# Reshaping a Minibinder Against a Putative Pterin-4-alpha-carbinolamine Dehydratase

The target is a putative pterin-4-alpha-carbinolamine dehydratase from Bacteria. Its sequence, which may be one domain of the full protein, is shown first, followed by the 94-residue minibinder that serves as the starting design.

Target: MALTDQHCAPCESGTPPLDEAAIGPFLSELNADEGATANPWTPVSGNRAIKKGYLFRDFVQAVEFVNRIRDLAEAEGHHPDLEVGYGKVVVRLATHSIGGLSENDFILAARIDALPRD

Starting binder: SDELRQRLLRELDELAEELKALMDAVSEMDENGDFFPLLFELAELVTDIYKIQGVLRSGRANENAEKKAEEELKEIREKAAGLVKKIAEKIRNQ

The predicted pose of the binder on its target:
Amino acid sequence: MALTDQHCAPCESGTPPLDEAAIGPFLSELNADEGATANPWTPVSGNRAIKKGYLFRDFVQAVEFVNRIRDLAEAEGHHPDLEVGYGKVVVRLATHSIGGLSENDFILAARIDALPRD
Amino acid sequence: SDELRQRLLRELDELAEELKALMDAVSEMDENGDFFPLLFELAELVTDIYKIQGVLRSGRANENAEKKAEEELKEIREKAAGLVKKIAEKIRNQ
């Protein structure tokens, strides 16, 4: 079942974060698309989060993408941290309640990648 | 001073427009996404320029803020020049 076919589910506090061995296959699936070679999702904060930058023509297009992320995040009940600047959006995903990464982070990452960008 | 502040704002505007034009030109030629990391660095510099302008236009700008902005502009120009060289080299190596 592809990540884009899945939905985020509640993650109880006390659930251990995914370790490096579990993260690897999720990253490989996220970054399997040829476009991701130049612009992959990367682990950060000691494998406690994943991060990806997106480029746009201008600030208007960047904000439009952020609005699509907003609608998706609200529908899924899982929310990223976002940085928006001229022609760029940086998306950072982590599961705060467990202090690291969960399947939800990878599900939402895959769904964000599937959003329209133009 | 008001003169320094106005000069800095003008130079920041000019640099931002040059960087945006470079980004557009590189993006238009970049069929495979090979220039994405360089384009992202250019976008970060444009963002930095707008942040500096925001400080200079605020009611809190003083001589220390103007001196810091002048130093930051120099750093951005140096980074931009480095990025231009990397872009040119990458084009030649295609």

The site on the target combines two strand segments, G53 to L55 and K88 to V90, with nearby loop residues: A38 and N39, F56 to D58, and Y86 and G87. It is a mixed surface. L55, V89 and V90 are greasy, Y54, F56 and Y86 bring aromatic rings, and K88 and R57 carry positive charge. A good partner therefore has to satisfy both oily and charged neighbors.

The structures and the binding outcomes here are all computed; nobody has measured an affinity to back them up. The starting design has no reliable predicted placement on the target, so its contacts can't be read residue by residue.

Each variant below is compared with the working design, meaning the best design so far. A replacement is carried forward only when its variant is predicted to do better.

1. Q: Position 40 of the binder lies in helix 2 and starts as phenylalanine. Statement: F40→H would impair recognition of the target. True?
A: True, recognition is predicted to be impaired, so F40 stays. Neither version gives a dependable pose, so there is no contact to point to as lost. One possible reason is that histidine is more polar than phenylalanine and gives up some of the oily character that a greasy patch would reward.

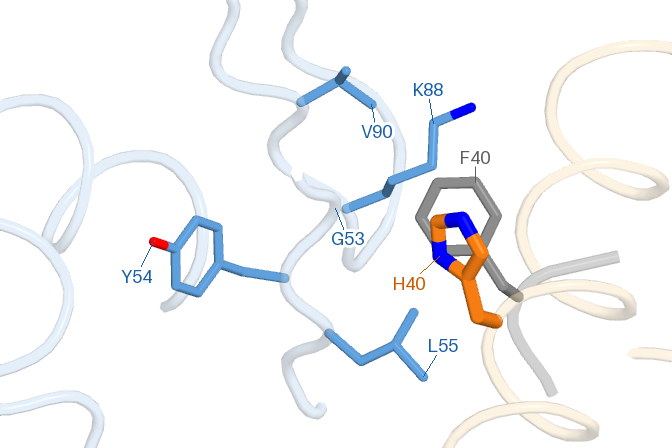
Close-up of F40→H, with the old side chain in gray, the new one in orange and the target's G53, Y54, L55, K88 and V90 in blue. Only one of the repeated predictions is pictured each time, with dashes for its possible hydrogen bonds; the discussion ignores those that don't recur across predictions.

2. Q: Two helix 2 positions of the binder change together, a leucine and a glutamate. Where does the L39→H/E44→A variant land relative to the working design?
A: Below it, according to the prediction, and both original residues are kept. The model can't settle on a placement before or after, so the contacts don't explain the drop. The pair trades an oily side chain for a more polar one and removes a negative charge. Either loss could matter, and this variant can't separate them.

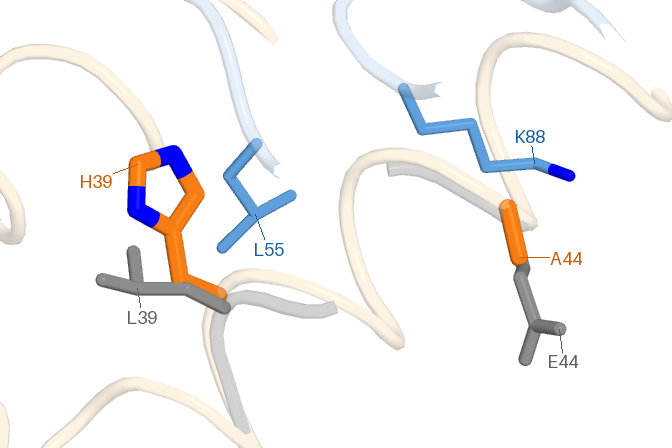
Close-up of L39→H/E44→A beside the target's L55 and K88.

3. Q: Position 40 comes up again, this time together with position 44, and both become leucine. If F40→L/E44→L were made, would binding to the target suffer?
A: Yes, binding is predicted to suffer, and the working design is still the starting one. Leucine keeps position 40 greasy but lacks an aromatic ring, while at position 44 it erases a negative charge. Those are plausible costs, but no trustworthy contacts exist on either side of the comparison, and the two replacements are not tested apart.

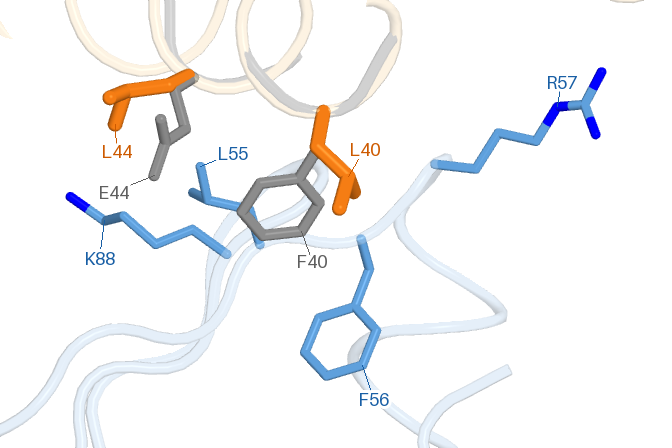
Close-up of F40→L/E44→L, with the old binder laid onto the new pose, near the target's L55, F56, R57 and K88.

4. Q: Here position 40 takes a larger aromatic residue, and the small alanine at position 43, also in helix 2, becomes glutamine. True or false: F40→W/A43→Q strengthens binding to the target.
A: True, binding is predicted to improve, and both replacements are carried forward. The model now commits to a pose. The binder's W40 rests against the target's G53, L55, K88 and V90. Q43 touches L55 and K88, and its side chain hydrogen-bonds to the backbone of F56 and G87. A broad ring over a largely greasy patch and a polar group beside exposed backbone both look like sensible matches, though the gain belongs to the pair.

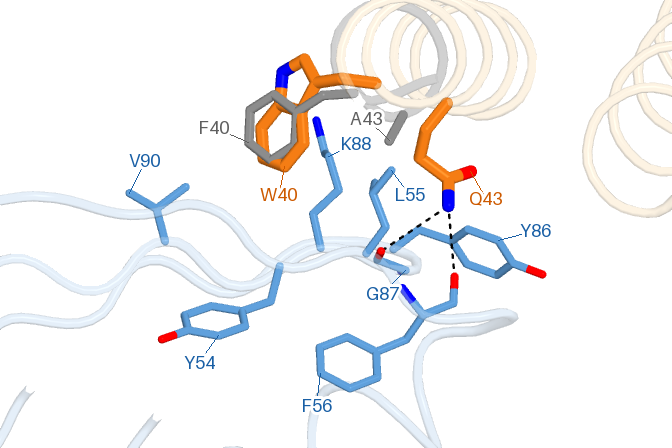
Close-up of F40→W/A43→Q with the target's Y54, L55, F56, Y86, G87, K88 and V90.

5. Q: The binder's E44, one helix position after Q43, is swapped for its uncharged near-twin. When comparing with the working design, could you kindly tell me if the E44→Q version has improved binding to the target?
A: No, binding is predicted to decline, so E44 remains. In the working design, E44 forms a salt bridge with the target's K88. Glutamine is nearly the same size but has no negative charge to offer that lysine, and the confident placement disappears too. Charge, more than size, is the likely issue.

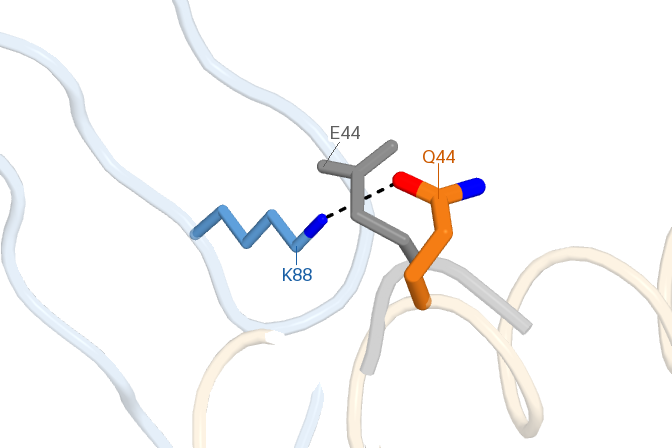
Close-up of E44→Q next to the target's K88.

6. Q: The next pair sits where the loop runs into helix 2 of the binder: an aspartate in the loop and a phenylalanine in the helix. For the D34→S/F36→L variant, indicate the direction of any change in binding to the target.
A: Sharply downward: binding is predicted to deteriorate by a wide margin, and both originals stay. Before the change, F36 nestles against the target's N39 and L55, while D34 only grazes A38. Afterward the pose is no longer dependable. Losing the aromatic ring at position 36 is the more likely cause, given how little D34 touches, but the pair leaves that unproven.

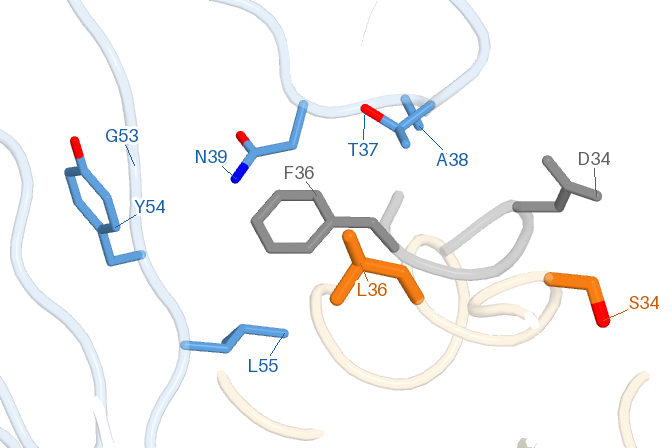
Close-up of D34→S/F36→L around the target's T37, A38, N39, G53, Y54 and L55.

7. Q: Position 44 returns, now with an acid one carbon shorter. Statement: E44→D would impair recognition of the target. True?
A: Not true; recognition is predicted to stay about the same. Because it brings no gain, the replacement isn't adopted and E44 stays. The salt bridge to the target's K88 is present with either residue. That fits the idea that a negative charge is what counts here, with some tolerance for a shorter side chain.

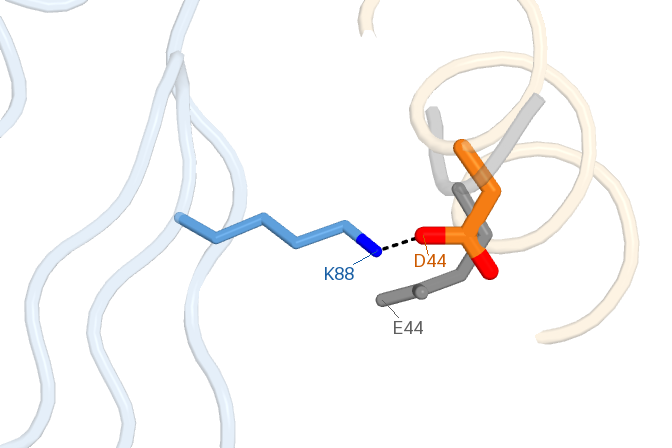
Close-up of E44→D next to the target's K88.

8. Q: What if the tryptophan at position 40 goes back to the original phenylalanine while Q43 stays? Where does the W40→F variant land relative to the working design?
A: Far below it, by prediction, so W40 is retained. W40 had been covering the target's G53, L55, K88 and V90, and with phenylalanine the model loses its confident placement. Both residues are aromatic and oily, so the likely difference is size: the smaller ring offers less surface to this patch. Since only one residue changes, the loss can be assigned to it.

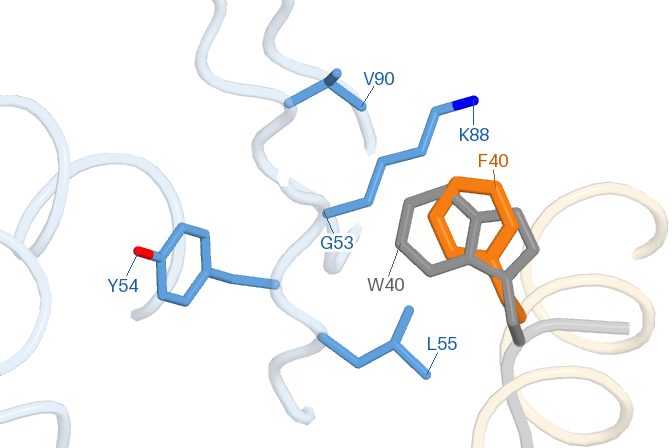
Close-up of W40→F with the target's G53, Y54, L55, K88 and V90.

9. Q: Further along helix 2 of the binder, a threonine is reduced to the smallest residue of all. If T47→G were made, would binding to the target suffer?
A: No, binding is predicted to improve, and G47 joins the working design. T47 made only faint contact with the target's Y86 and K88, and G47 keeps just a light touch on Y86. Meanwhile the neighboring E44 now sits snugly against K88. Perhaps removing a side chain eases the fit there. It remains a tentative reading, since glycine usually makes a helix less stable.

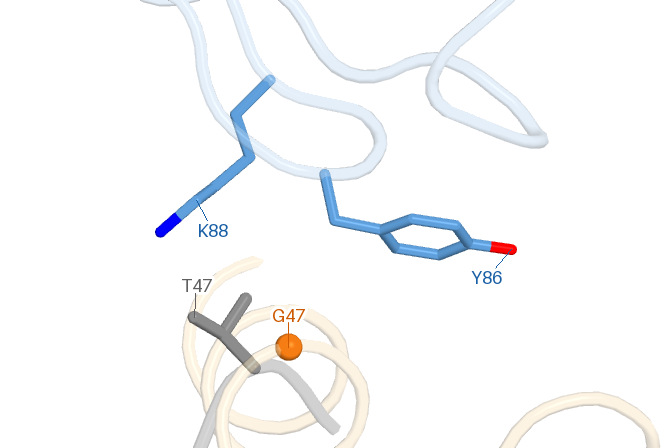
Close-up of T47→G near the target's Y86 and K88.

10. Q: Attention moves to helix 1 of the binder, where a methionine has no lasting contact with the target. True or false: M23→F strengthens binding to the target.
A: True, binding is predicted to improve, and F23 is carried forward. The new ring lies against the target's L55, F56 and R57, where the methionine had no steady partner. Q43 also gains a side-chain hydrogen bond to the backbone of R57. A greasy aromatic residue plausibly suits L55 and the ring of F56, extending the interface onto a second helix.

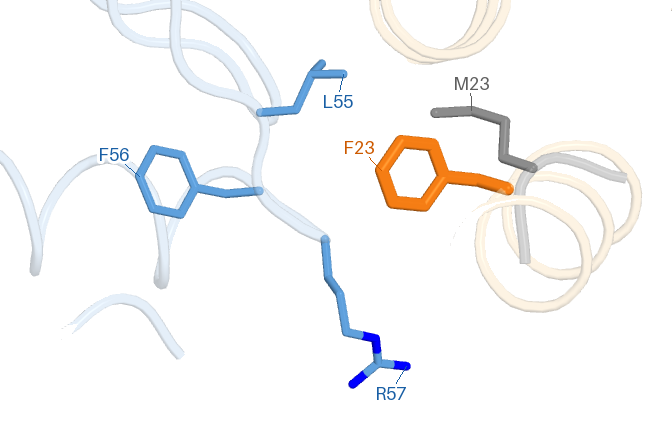
Close-up of M23→F with the target's L55, F56 and R57.

11. Q: A loop glycine of the binder gains an acidic side chain while position 44 turns aromatic. When comparing with the working design, could you kindly tell me if the G33→D/E44→F version has improved binding to the target?
A: No, binding is predicted to decline, and neither replacement is kept. Position 33 brushes the target's A38 both before and after. At position 44 the change is larger: E44 leans on K88 and pairs with its charge, whereas F44 merely skims it. The missing salt bridge is the probable reason, though the two replacements were only tried together.

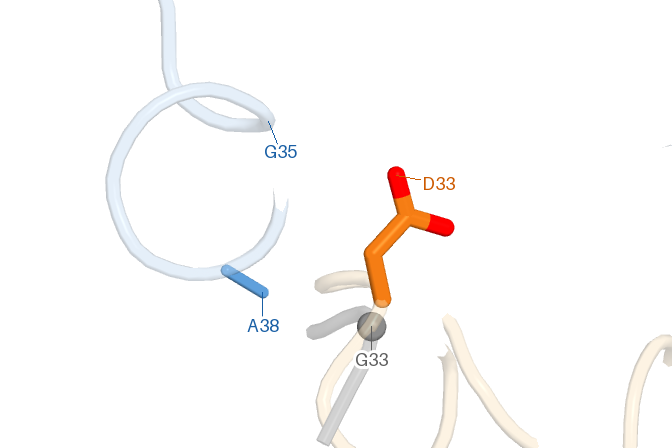
Close-up of G33→D near the target's G35 and A38.

12. Q: Now tryptophan leaves position 40 and appears at position 44 instead. For the W40→Q/E44→W variant, indicate the direction of any change in binding to the target.
A: Steeply downward: binding is predicted to deteriorate far below the working design, which stays unchanged. W40's cover over the target's G53, L55, K88 and V90 is gone, as is E44's salt bridge with K88, and no reliable pose remains. The polar glutamine probably suits the greasy patch poorly, and tryptophan can't supply a negative charge. How much each contributes is unknown.

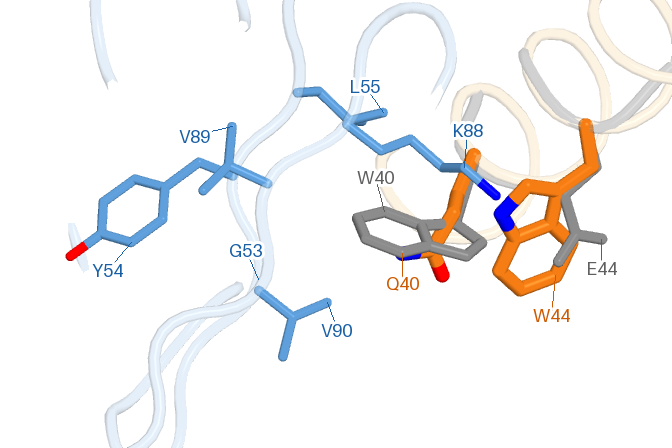
Close-up of W40→Q/E44→W, with the variant laid onto the earlier design's pose, beside the target's G53, Y54, L55, K88, V89 and V90.

13. Q: One residue from each of two binder helices changes: an aspartate in helix 1 and a leucine in helix 2. Statement: D24→W/L39→Y would impair recognition of the target. True?
A: True, recognition is predicted to be badly impaired, so D24 and L39 stay. In the working design, D24 forms a salt bridge with the target's R57, and L39 rests on L55. With both replaced, the model finds no convincing placement. Tryptophan has no charge to answer the arginine, and tyrosine is bulkier and more polar than leucine. Either could be to blame.

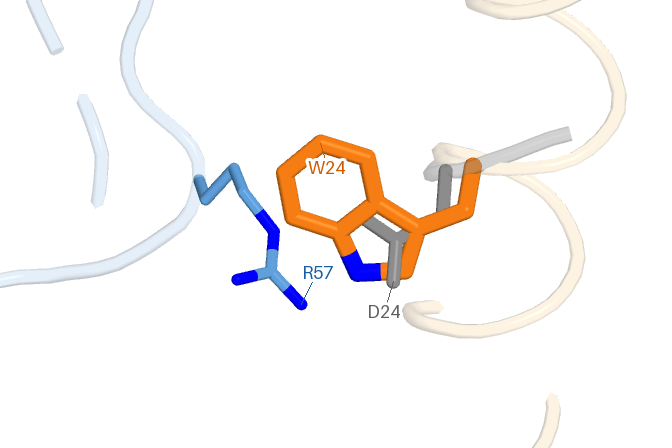
Close-up of D24→W, with the variant laid onto the earlier design's pose, near the target's R57.

14. Q: Position 43 is tested alone, returning from glutamine to the original alanine. Where does the Q43→A variant land relative to the working design?
A: Far below it, the model predicts, and Q43 is kept. Q43 touches the target's L55, Y86, G87 and K88, and its side chain hydrogen-bonds to the backbone of F56 and R57. Alanine holds on to K88 alone. It is too short and has no polar group to replace those hydrogen bonds, which probably accounts for much of the loss.

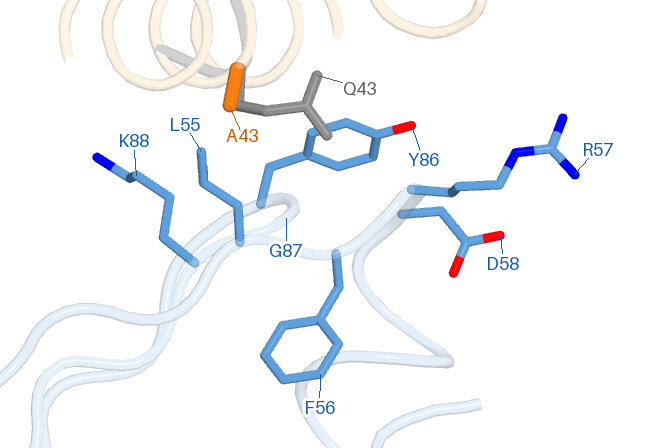
Close-up of Q43→A with the target's L55, F56, R57, D58, Y86, G87 and K88.

15. Q: Two phenylalanines of the binder change at once, one in helix 1 and one in helix 2. If F23→Y/F36→L were made, would binding to the target suffer?
A: Yes, binding is predicted to suffer heavily, and both phenylalanines stay. F23 had been lying on the target's L55, F56 and R57, and F36 on N39, G53 and L55. The variant has no dependable pose. Tyrosine adds a polar hydroxyl and leucine drops the ring, so each replacement could weaken an oily contact. Their shares can't be told apart.

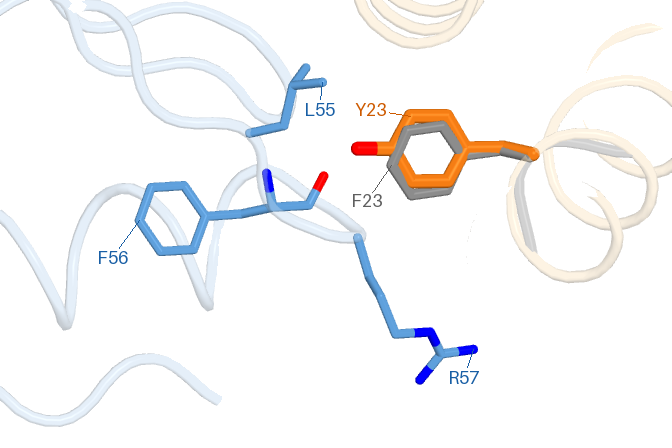
Close-up of F23→Y, with the variant laid onto the earlier design's pose, near the target's L55, F56 and R57.

16. Q: Helix 3 of the binder holds an asparagine that is swapped for a greasy, branched residue. True or false: N64→I strengthens binding to the target.
A: False; binding is predicted to be essentially unchanged, and N64 is retained. Neither side chain keeps any lasting contact with the target, which fits the flat result: a change in polarity away from the interface has little there to act on.

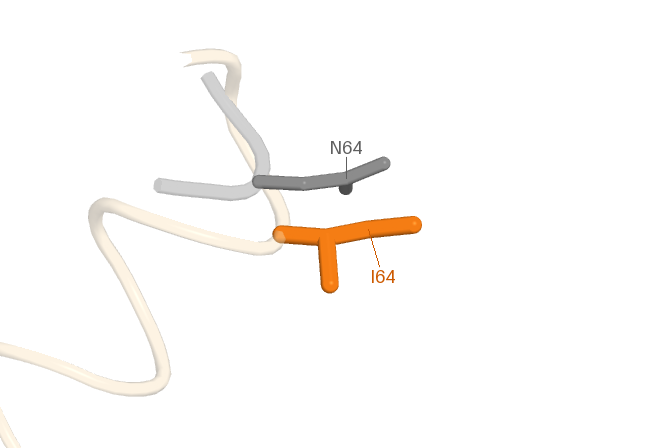
Close-up of N64→I, where no target residue is close enough to be drawn.

17. Q: A methionine in helix 1 of the binder becomes positively charged, and a leucine in helix 2 takes on a branched shape. When comparing with the working design, could you kindly tell me if the M29→R/L42→I version has improved binding to the target?
A: Yes, binding is predicted to improve, and both replacements are adopted. The contacts don't explain why, because neither position steadily meets the target before or after. An indirect effect within the binder is possible, but nothing here shows one, and the two replacements aren't separated.

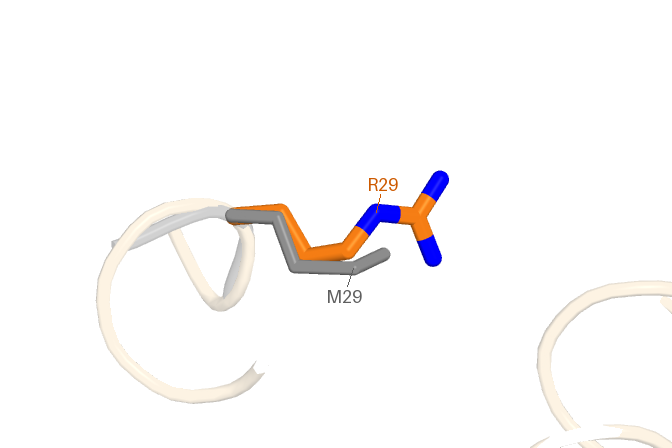
Close-up of M29→R, where no target residue is close enough to be drawn.

That last variant is the overall best. It differs from the starting design by M23→F, M29→R, F40→W, L42→I, A43→Q and T47→G, and it is predicted to bind far better than the start, with a confident interface.

Final binder: SDELRQRLLRELDELAEELKALFDAVSERDENGDFFPLLWEIQELVGDIYKIQGVLRSGRANENAEKKAEEELKEIREKAAGLVKKIAEKIRNQ

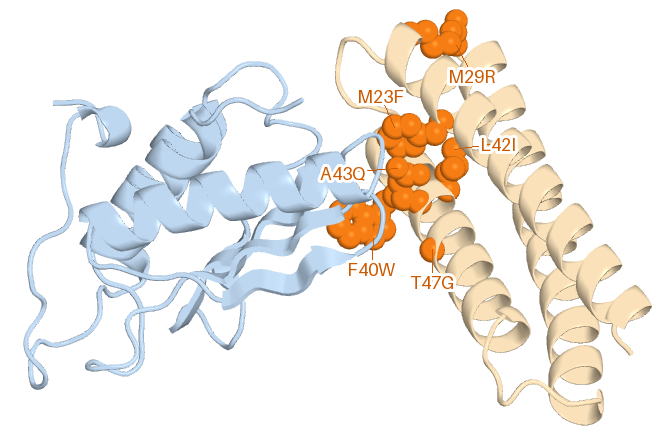
The whole final complex, with the target in pale blue, the binder in pale orange and the side chains that differ from the start as orange spheres.

So what does this target want from a binder? The predictions favor a helix 2 that carries most of the interface, with support from helix 1.

The center is position 40, where tryptophan covers G53, L55, K88 and V90 of the target. Going back to phenylalanine alone costs a great deal in the model, and histidine, leucine and glutamine also appear only in variants that fare worse. The position seems to want a large, greasy aromatic residue.

Position 43 favors a side chain long enough to reach the target and polar enough to hydrogen-bond with the backbone of F56 and R57. Glutamine does this, and alanine does not.

Position 44 calls for a negative charge facing K88. Glutamate and aspartate are predicted to perform alike, while uncharged glutamine does worse on its own. Alanine, leucine, phenylalanine and tryptophan also sit in weaker variants, though always alongside another change.

Around this core, the model favors phenylalanine at position 23, against F56, and at position 36, against N39 and L55. It also favors leucine at position 39, resting on L55. Replacements at 36 and 39 were only tried in pairs, so their individual weight is uncertain. V46 and Y50 complete the predicted interface against Y86. D24 paired with R57 in an earlier working design, but that link is absent from the final interface, so its importance remains open.

Glycine at position 47 is favored, for reasons that are only partly clear, and the benefit of R29 with I42 is unexplained. What the predictions advise against is shrinking the ring at position 40, removing the charge at position 44, or trimming the polar reach at position 43.